# Designing a nanobody against the type III secretion chaperone SycN

Target, SycN from Hyphomicrobiales: MAFSDRASQTIGLFAGSLGLSATPAADGSFSFAFERSGLLTLTASEDGERCLASLAKRPVRLDERVERRVIELAGPDPSTRRFLSAGLDRGGSVVVAVSIDDDELDLPILEACLQQLISAQSAIG

Starting nanobody (both chains are numbered sequentially): EVQLQASGGGLVQAGGSLRLSCAASGSTDNINAMAWYRQSPGKERELVAKSYNGRTIYADSVKGRFTISNDAAKNTVDLQMNSLKPEDTAVYYCNAGLGESGKPVNVLYDVWGQGTQVTVSS

This is the structural model for those sequences.
Amino acid sequence: MAFSDRASQTIGLFAGSLGLSATPAADGSFSFAFERSGLLTLTASEDGERCLASLAKRPVRLDERVERRVIELAGPDPSTRRFLSAGLDRGGSVVVAVSIDDDELDLPILEACLQQLISAQSAIG
Amino acid sequence: EVQLQASGGGLVQAGGSLRLSCAASGSTDNINAMAWYRQSPGKERELVAKSYNGRTIYADSVKGRFTISNDAAKNTVDLQMNSLKPEDTAVYYCNAGLGESGKPVNVLYDVWGQGTQVTVSS
Repeated sequence: MAFSDRASQTIGLFAGSLGLSATPAADGSFSFAFERSGLLTLTASEDGERCLASLAKRPVRLDERVERRVIELAGPDPSTRRFLSAGLDRGGSVVVAVSIDDDELDLPILEACLQQLISAQSAIG
Repeated sequence: EVQLQASGGGLVQAGGSLRLSCAASGSTDNINAMAWYRQSPGKERELVAKSYNGRTIYADSVKGRFTISNDAAKNTVDLQMNSLKPEDTAVYYCNAGLGESGKPVNVLYDVWGQGTQVTVSS
């Protein structure tokens, strides 16, 4: 589950554009903590074909409204043509994610996906 | 790699029933999300039914009449449509999200099937 050299370089540029450094974890993933937006994690799929970009954020209150909005929001997004995944982790955080094909992974796409994930978290909120 | 084939459409009288089926082939990944959408000429594609993480959502216009289900033995996503009305006339499209099971985010990619026409005559 390691990124290609090209993908890793793109992730480094992305981190640099945010004033952050990109150091992979032992499993090859990259994580970026944002004070208000949550924890962004970039993970290579097992087959190396995709990057999963996920954003985890603890809701102010975990209740039925949050749970309903998670299910309602998940699905294909006509504007981005990417499927928005959404769920709750064991710690009670809302996790939203999109998958990016490795051959399409570049800085503009990563930036657009981060904004999409931030917007999704706000809509669930 | 994954192919979805939608079938089961046709012409039916108002009040009748149809069962749509969407068969997935070409992948060992799990189907973790399922949906049916429909589109009438000149209109945008709209959600009919969705199943995700053990929960189902139906459009208000079809609640109580339509049921989404899956058949793991046949690797299909089905839509049972009862009490059909002329306004249900549309091309119906299935969508499947595939990925690893057992994770809070379990869809890595999705695919669309080709449409199947449903025509409900009065």

All structures here, and all verdicts on whether a swap strengthens, weakens or maintains binding, are computed rather than measured.

## Candidate 1

How does the binder fare with N95L in CDR3?

Prediction: It ranks far lower than the starting design, which remains the running best. N95 rests against target P76, but with leucine the binder cannot be reliably placed. The site may need a compact, polar side chain.

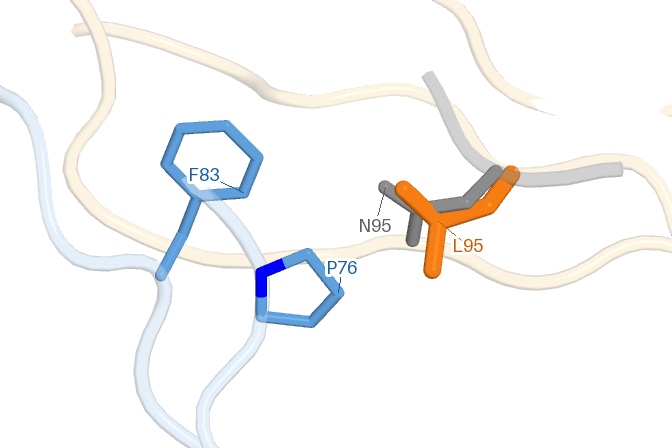
N95L overlaid on the earlier pose, with the old side chain gray, the new one orange, and target P76 and F83 blue. These views use one predicted model apiece and draw its polar contacts as dashes; only those that persist from model to model count as bonds in the text.

## Candidate 2

What does I57L in CDR2 do?

Prediction: It ranks higher and becomes the running best. Isoleucine touches the target's helical I71 and E72, whereas leucine touches only E72. Elsewhere, binder K50 gains contact with I71, and binder E100 meets target E46 and hydrogen-bonds to its backbone. Moving the side chain's branch point may let the binder settle more snugly.

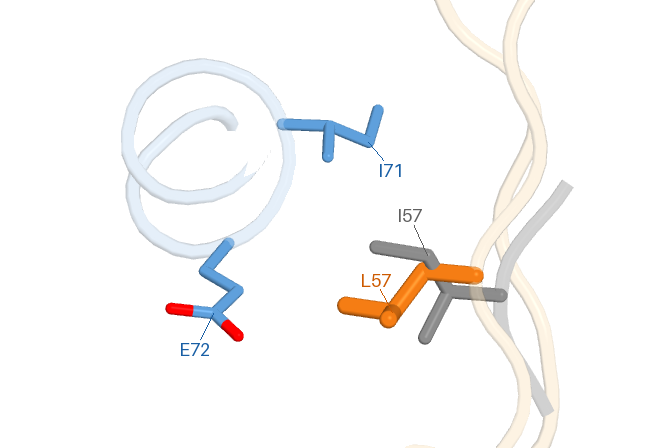
I57L beside target I71 and E72.

## Candidate 3

With L57 carried forward, what comes of A33L in CDR1?

Prediction: This candidate is expected to be a weaker binder. Leucine keeps alanine's contact with target F83 and adds target A74, but the contacts just gained by binder K50 and E100 disappear. The extra bulk probably disturbs the fit elsewhere.

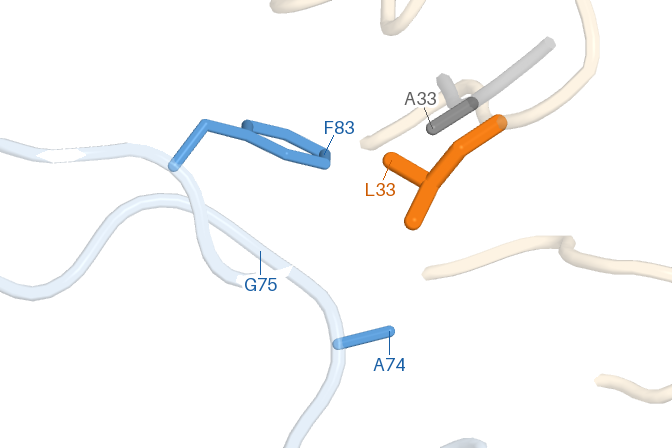
A33L with target A74, G75 and F83.

## Candidate 4

Where does K50Y+N95F, spanning CDR2 and CDR3, rank?

Prediction: It ranks far worse than the running best. K50 hydrogen-bonds to the target backbone at I71, E72 and A74, while N95 touches target P76. With both aromatic, no dependable binding arrangement emerges. Tyrosine is unlikely to reproduce the bonds of lysine's amino group, though either swap could be responsible.

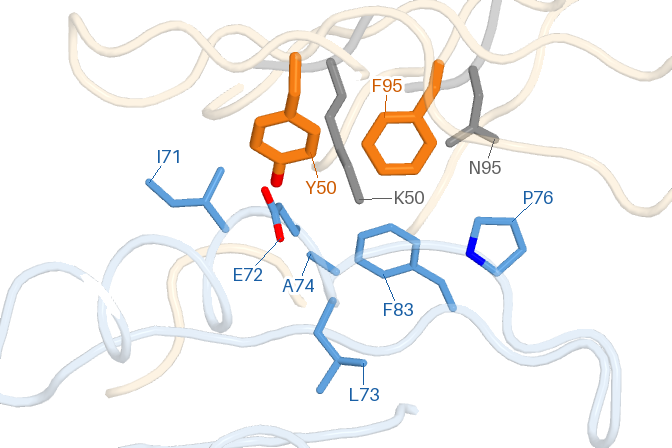
K50Y+N95F near target I71, E72, A74, P76 and F83.

## Candidate 5

What follows from E100T+V107G, both in CDR3?

Prediction: A much weaker binder is expected. E100 lies against target S45 and E46, and V107 touches target F83 while its backbone hydrogen-bonds to target S85. After the swaps, the binder's placement is uncertain. Glycine removes a hydrophobic side chain and may loosen the loop, but its effect cannot be separated from threonine's.

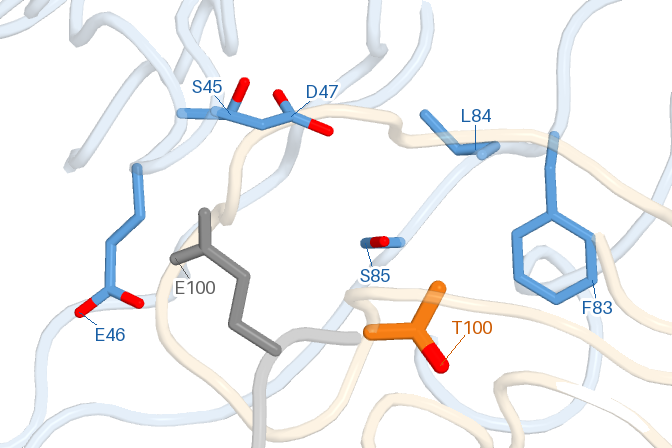
E100T overlaid on the earlier pose, with target S45, E46, F83 and S85.

## Candidate 6

How does K50G+N95H, in CDR2 and CDR3, compare with the running best?

Prediction: It ranks far lower. No convincing complex forms in the model. Glycine cannot supply lysine's side-chain bonds to the target backbone, and histidine puts a ring where asparagine meets target P76. Either change, or both, could explain the drop.

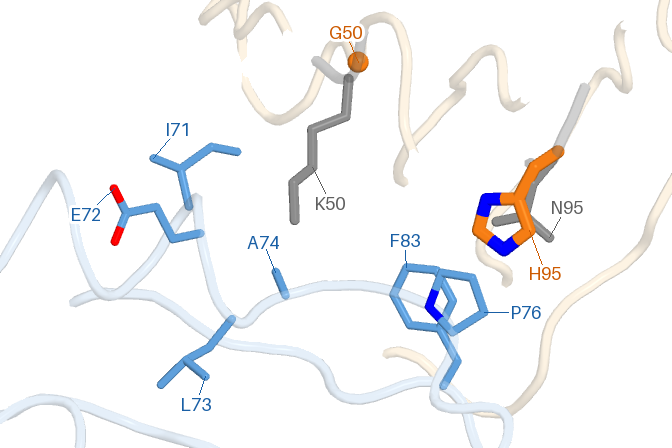
K50G+N95H overlaid on the earlier pose, near target I71, E72, A74 and P76.

## Candidate 7

What is the effect of E100D+V105I in CDR3?

Prediction: The pair ranks better and joins L57 in the running best. V105 has no consistent contact in the previous running best, whereas I105 touches target G87 and makes a backbone hydrogen bond to target S85. The shorter D100 loses contact with target S45 and the hydrogen bond to target E46, yet stays against that like-charged residue. Better seating along the target strand may explain the gain, though neither swap is tested alone.

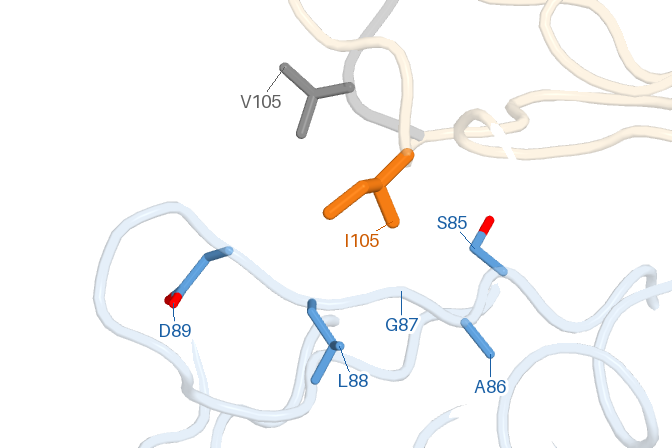
V105I beside the target stretch from S85 to D89.

## Candidate 8

How do the CDR3 swaps N95R+Y109K fare?

Prediction: Together they rank far worse than the running best. N95 touches target P76 and Y109 leans against target R50, but the altered binder has no trustworthy position. Arginine may be too long for its site, and lysine may be repelled by R50.

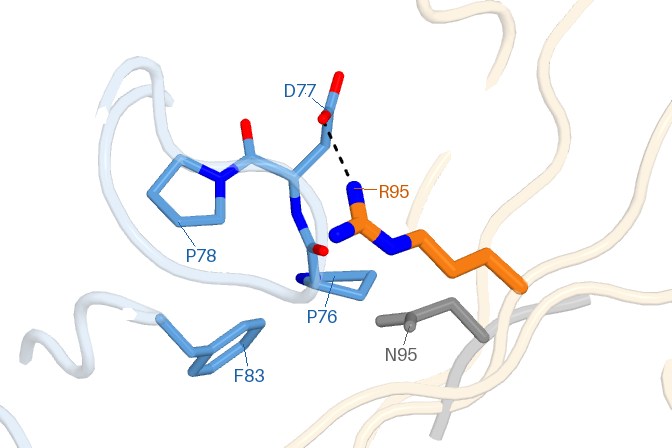
N95R with target P76, D77, P78 and F83.

## Candidate 9

What happens with N106D+L108M in CDR3?

Prediction: The candidate ranks about the same, so the running best is unchanged. Both positions still touch target L52. M108 keeps the backbone hydrogen bond to target S99 but loses the one to R50, along with the S45 contact. Aspartate's similar shape and methionine's flexible, hydrophobic chain may preserve enough of the fit.

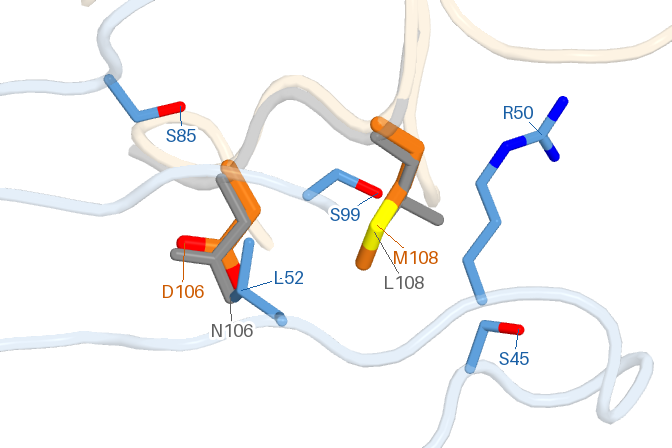
N106D+L108M among target S45, R50, L52, S85 and S99.

## Candidate 10

Where does G97P+L108F, also in CDR3, stand?

Prediction: It is expected to be a far weaker binder. G97 only grazes target F83, while L108 nestles against target S45 and L52. With the swaps, the model finds no credible fit. Proline may constrain the loop, or phenylalanine may be too bulky for leucine's place.

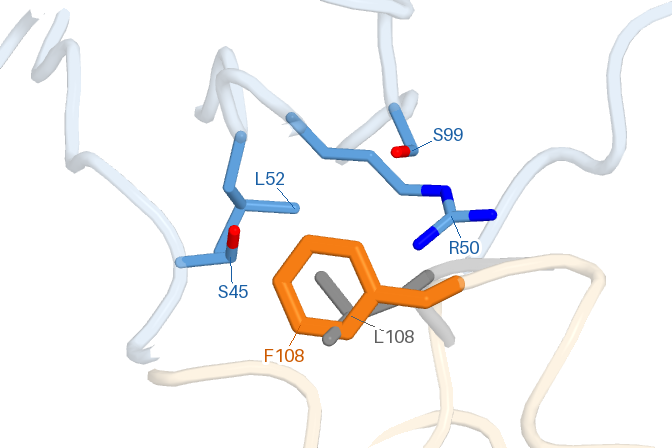
L108F with target S45, R50, L52 and S99.

## Candidate 11

How does R55H in CDR2 rank?

Prediction: It ranks roughly level with the running best and is not carried forward. Histidine retains contact with target I71 but gives up arginine's salt bridge to target E67. Binder L108 also loses its backbone bond to target R50. Neither interaction appears essential.

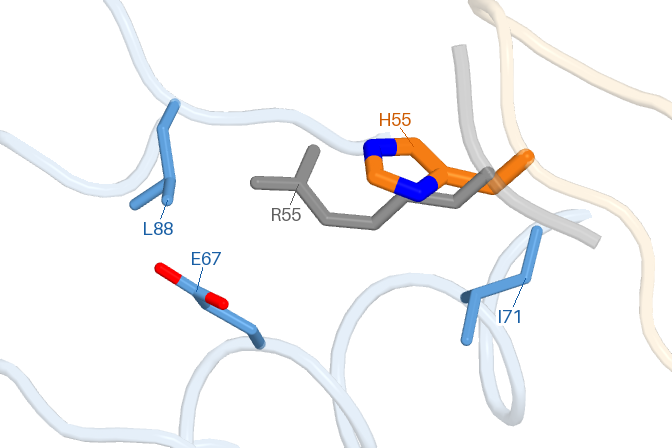
R55H near target E67, I71 and L88.

## Candidate 12

What results from Y52F in CDR2?

Prediction: The candidate ranks far lower. Tyrosine sits against target I71, A74, S85 and A86 and hydrogen-bonds to the A86 backbone. With phenylalanine, the binder docks differently, and the ring meets target R68, I71 and E72. Since only a hydroxyl is removed, that group probably helps fix the binder's orientation.

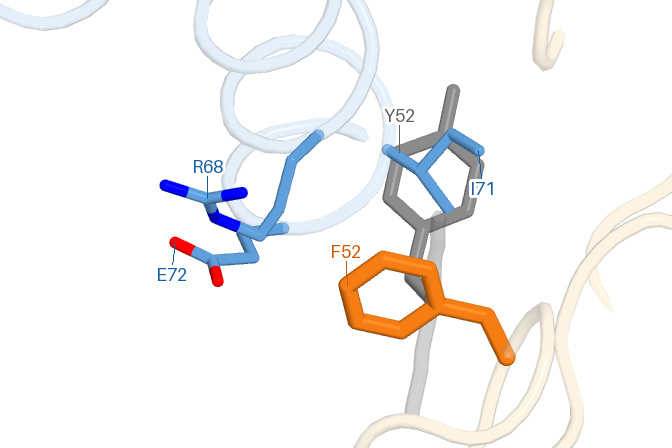
Y52F with the old binder overlaid on the new pose, beside target R68, I71 and E72.

## Candidate 13

What about N53Q+Y109E, in CDR2 and CDR3?

Prediction: This pair ranks much worse. N53 only skims target A86, G87 and L88, and Q53 gains a hydrogen bond to the A86 backbone. However, E109 hardly reaches target R50, where tyrosine rests. Binder I105 gains contact with target V95 but loses its bond to S85, while binder A33 and Y52 part from target F83 and I71, respectively. The scattered losses seem to outweigh the new contacts and any attraction between glutamate and R50.

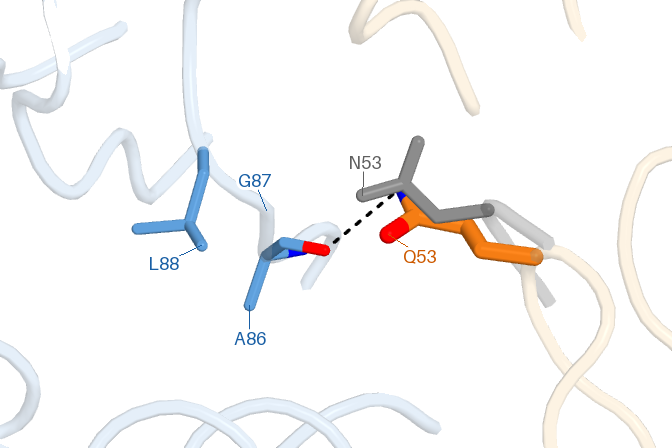
N53Q beside target A86, G87 and L88.

## Candidate 14

How does the binder respond to G97N+L108G in CDR3?

Prediction: Far weaker binding is expected. The swaps add a side chain near target F83 and remove the one touching target S45 and L52, leaving the complex's geometry in doubt. Crowding, lost hydrophobic contact or an altered loop shape could each contribute.

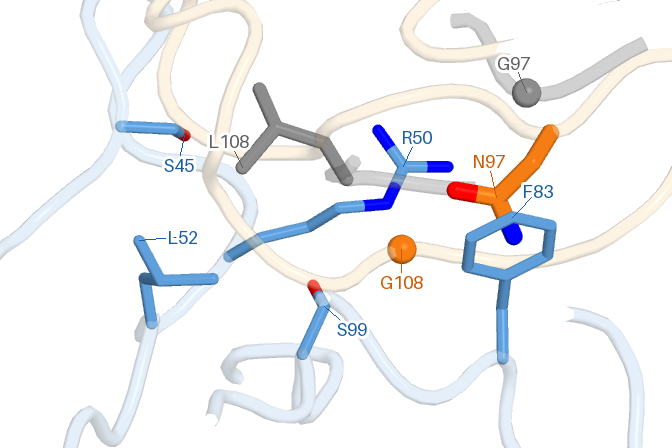
G97N+L108G overlaid on the earlier pose, with target S45, R50, L52, F83 and S99.

## Candidate 15

Where does Y52N+N106Y, across CDR2 and CDR3, land?

Prediction: It ranks much lower than the running best. No reliable docking is found. Asparagine probably cannot span target I71 and A86 as Y52 does, and tyrosine may not fit where N106 meets target L52. Their separate effects are unknown.

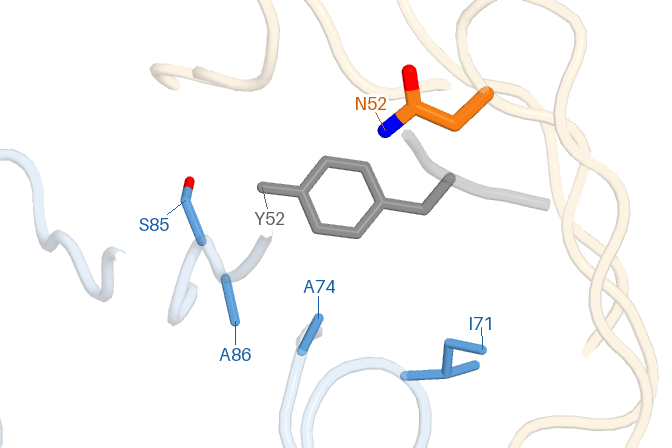
Y52N with target I71, A74, S85 and A86.

## Candidate 16

What does D100E+D110E in CDR3 yield?

Prediction: It ranks far worse, and the running best stands. D100 touches target E46 and D110 touches target F83, but lengthening both leaves the binder without a well-defined position. Earlier designs accommodate E100, so suspicion falls on D110E, although the contacts do not settle the cause.

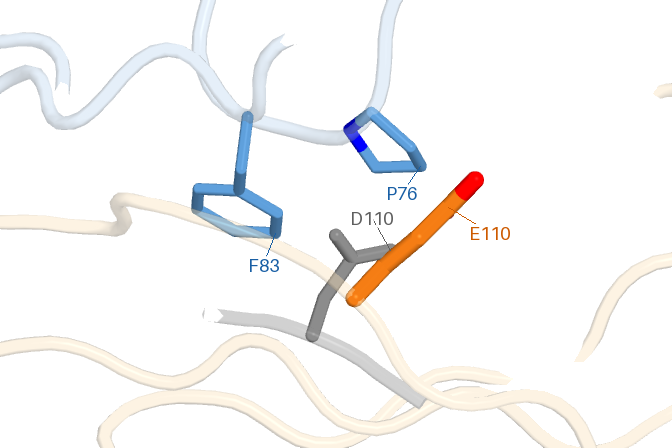
D110E overlaid on the earlier pose, near target P76 and F83.

## The overall best design

The best design carries I57L+E100D+V105I. It ranks far higher than the start, and its interface is predicted with confidence.

Final sequence: EVQLQASGGGLVQAGGSLRLSCAASGSTDNINAMAWYRQSPGKERELVAKSYNGRTLYADSVKGRFTISNDAAKNTVDLQMNSLKPEDTAVYYCNAGLGDSGKPINVLYDVWGQGTQVTVSS

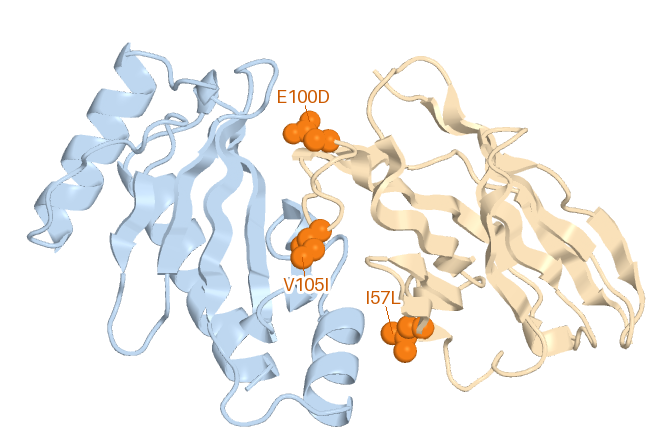
The whole final complex, with the target pale blue, the binder pale orange and the side chains from I57L+E100D+V105I as orange spheres.

## What SycN wants from a binder

In CDR2, the predictions favor side chains that hydrogen-bond to the target backbone: lysine at 50 and, most clearly, tyrosine at 52. Leucine is preferred to isoleucine at 57, while 55 accepts arginine or histidine.

Around target P76 and F83, they favor compact binder residues (A33, N95, G97, V107 and D110), alongside the untested framework aromatics Y37 and W112. Along the target's strands, they favor hydrophobic I105 in combination with D100, leucine at 108 (or methionine, together with D106), and tyrosine at 109 against target R50.

The predictions argue against extra bulk at binder positions 33 and 95 and against removing the Y52 hydroxyl. With less certainty, because the evidence comes from paired swaps, they also discourage replacing K50 or G97, glycine at 107 or 108, a ring at 106 or 108, a charge at 109, and a longer acid at 110.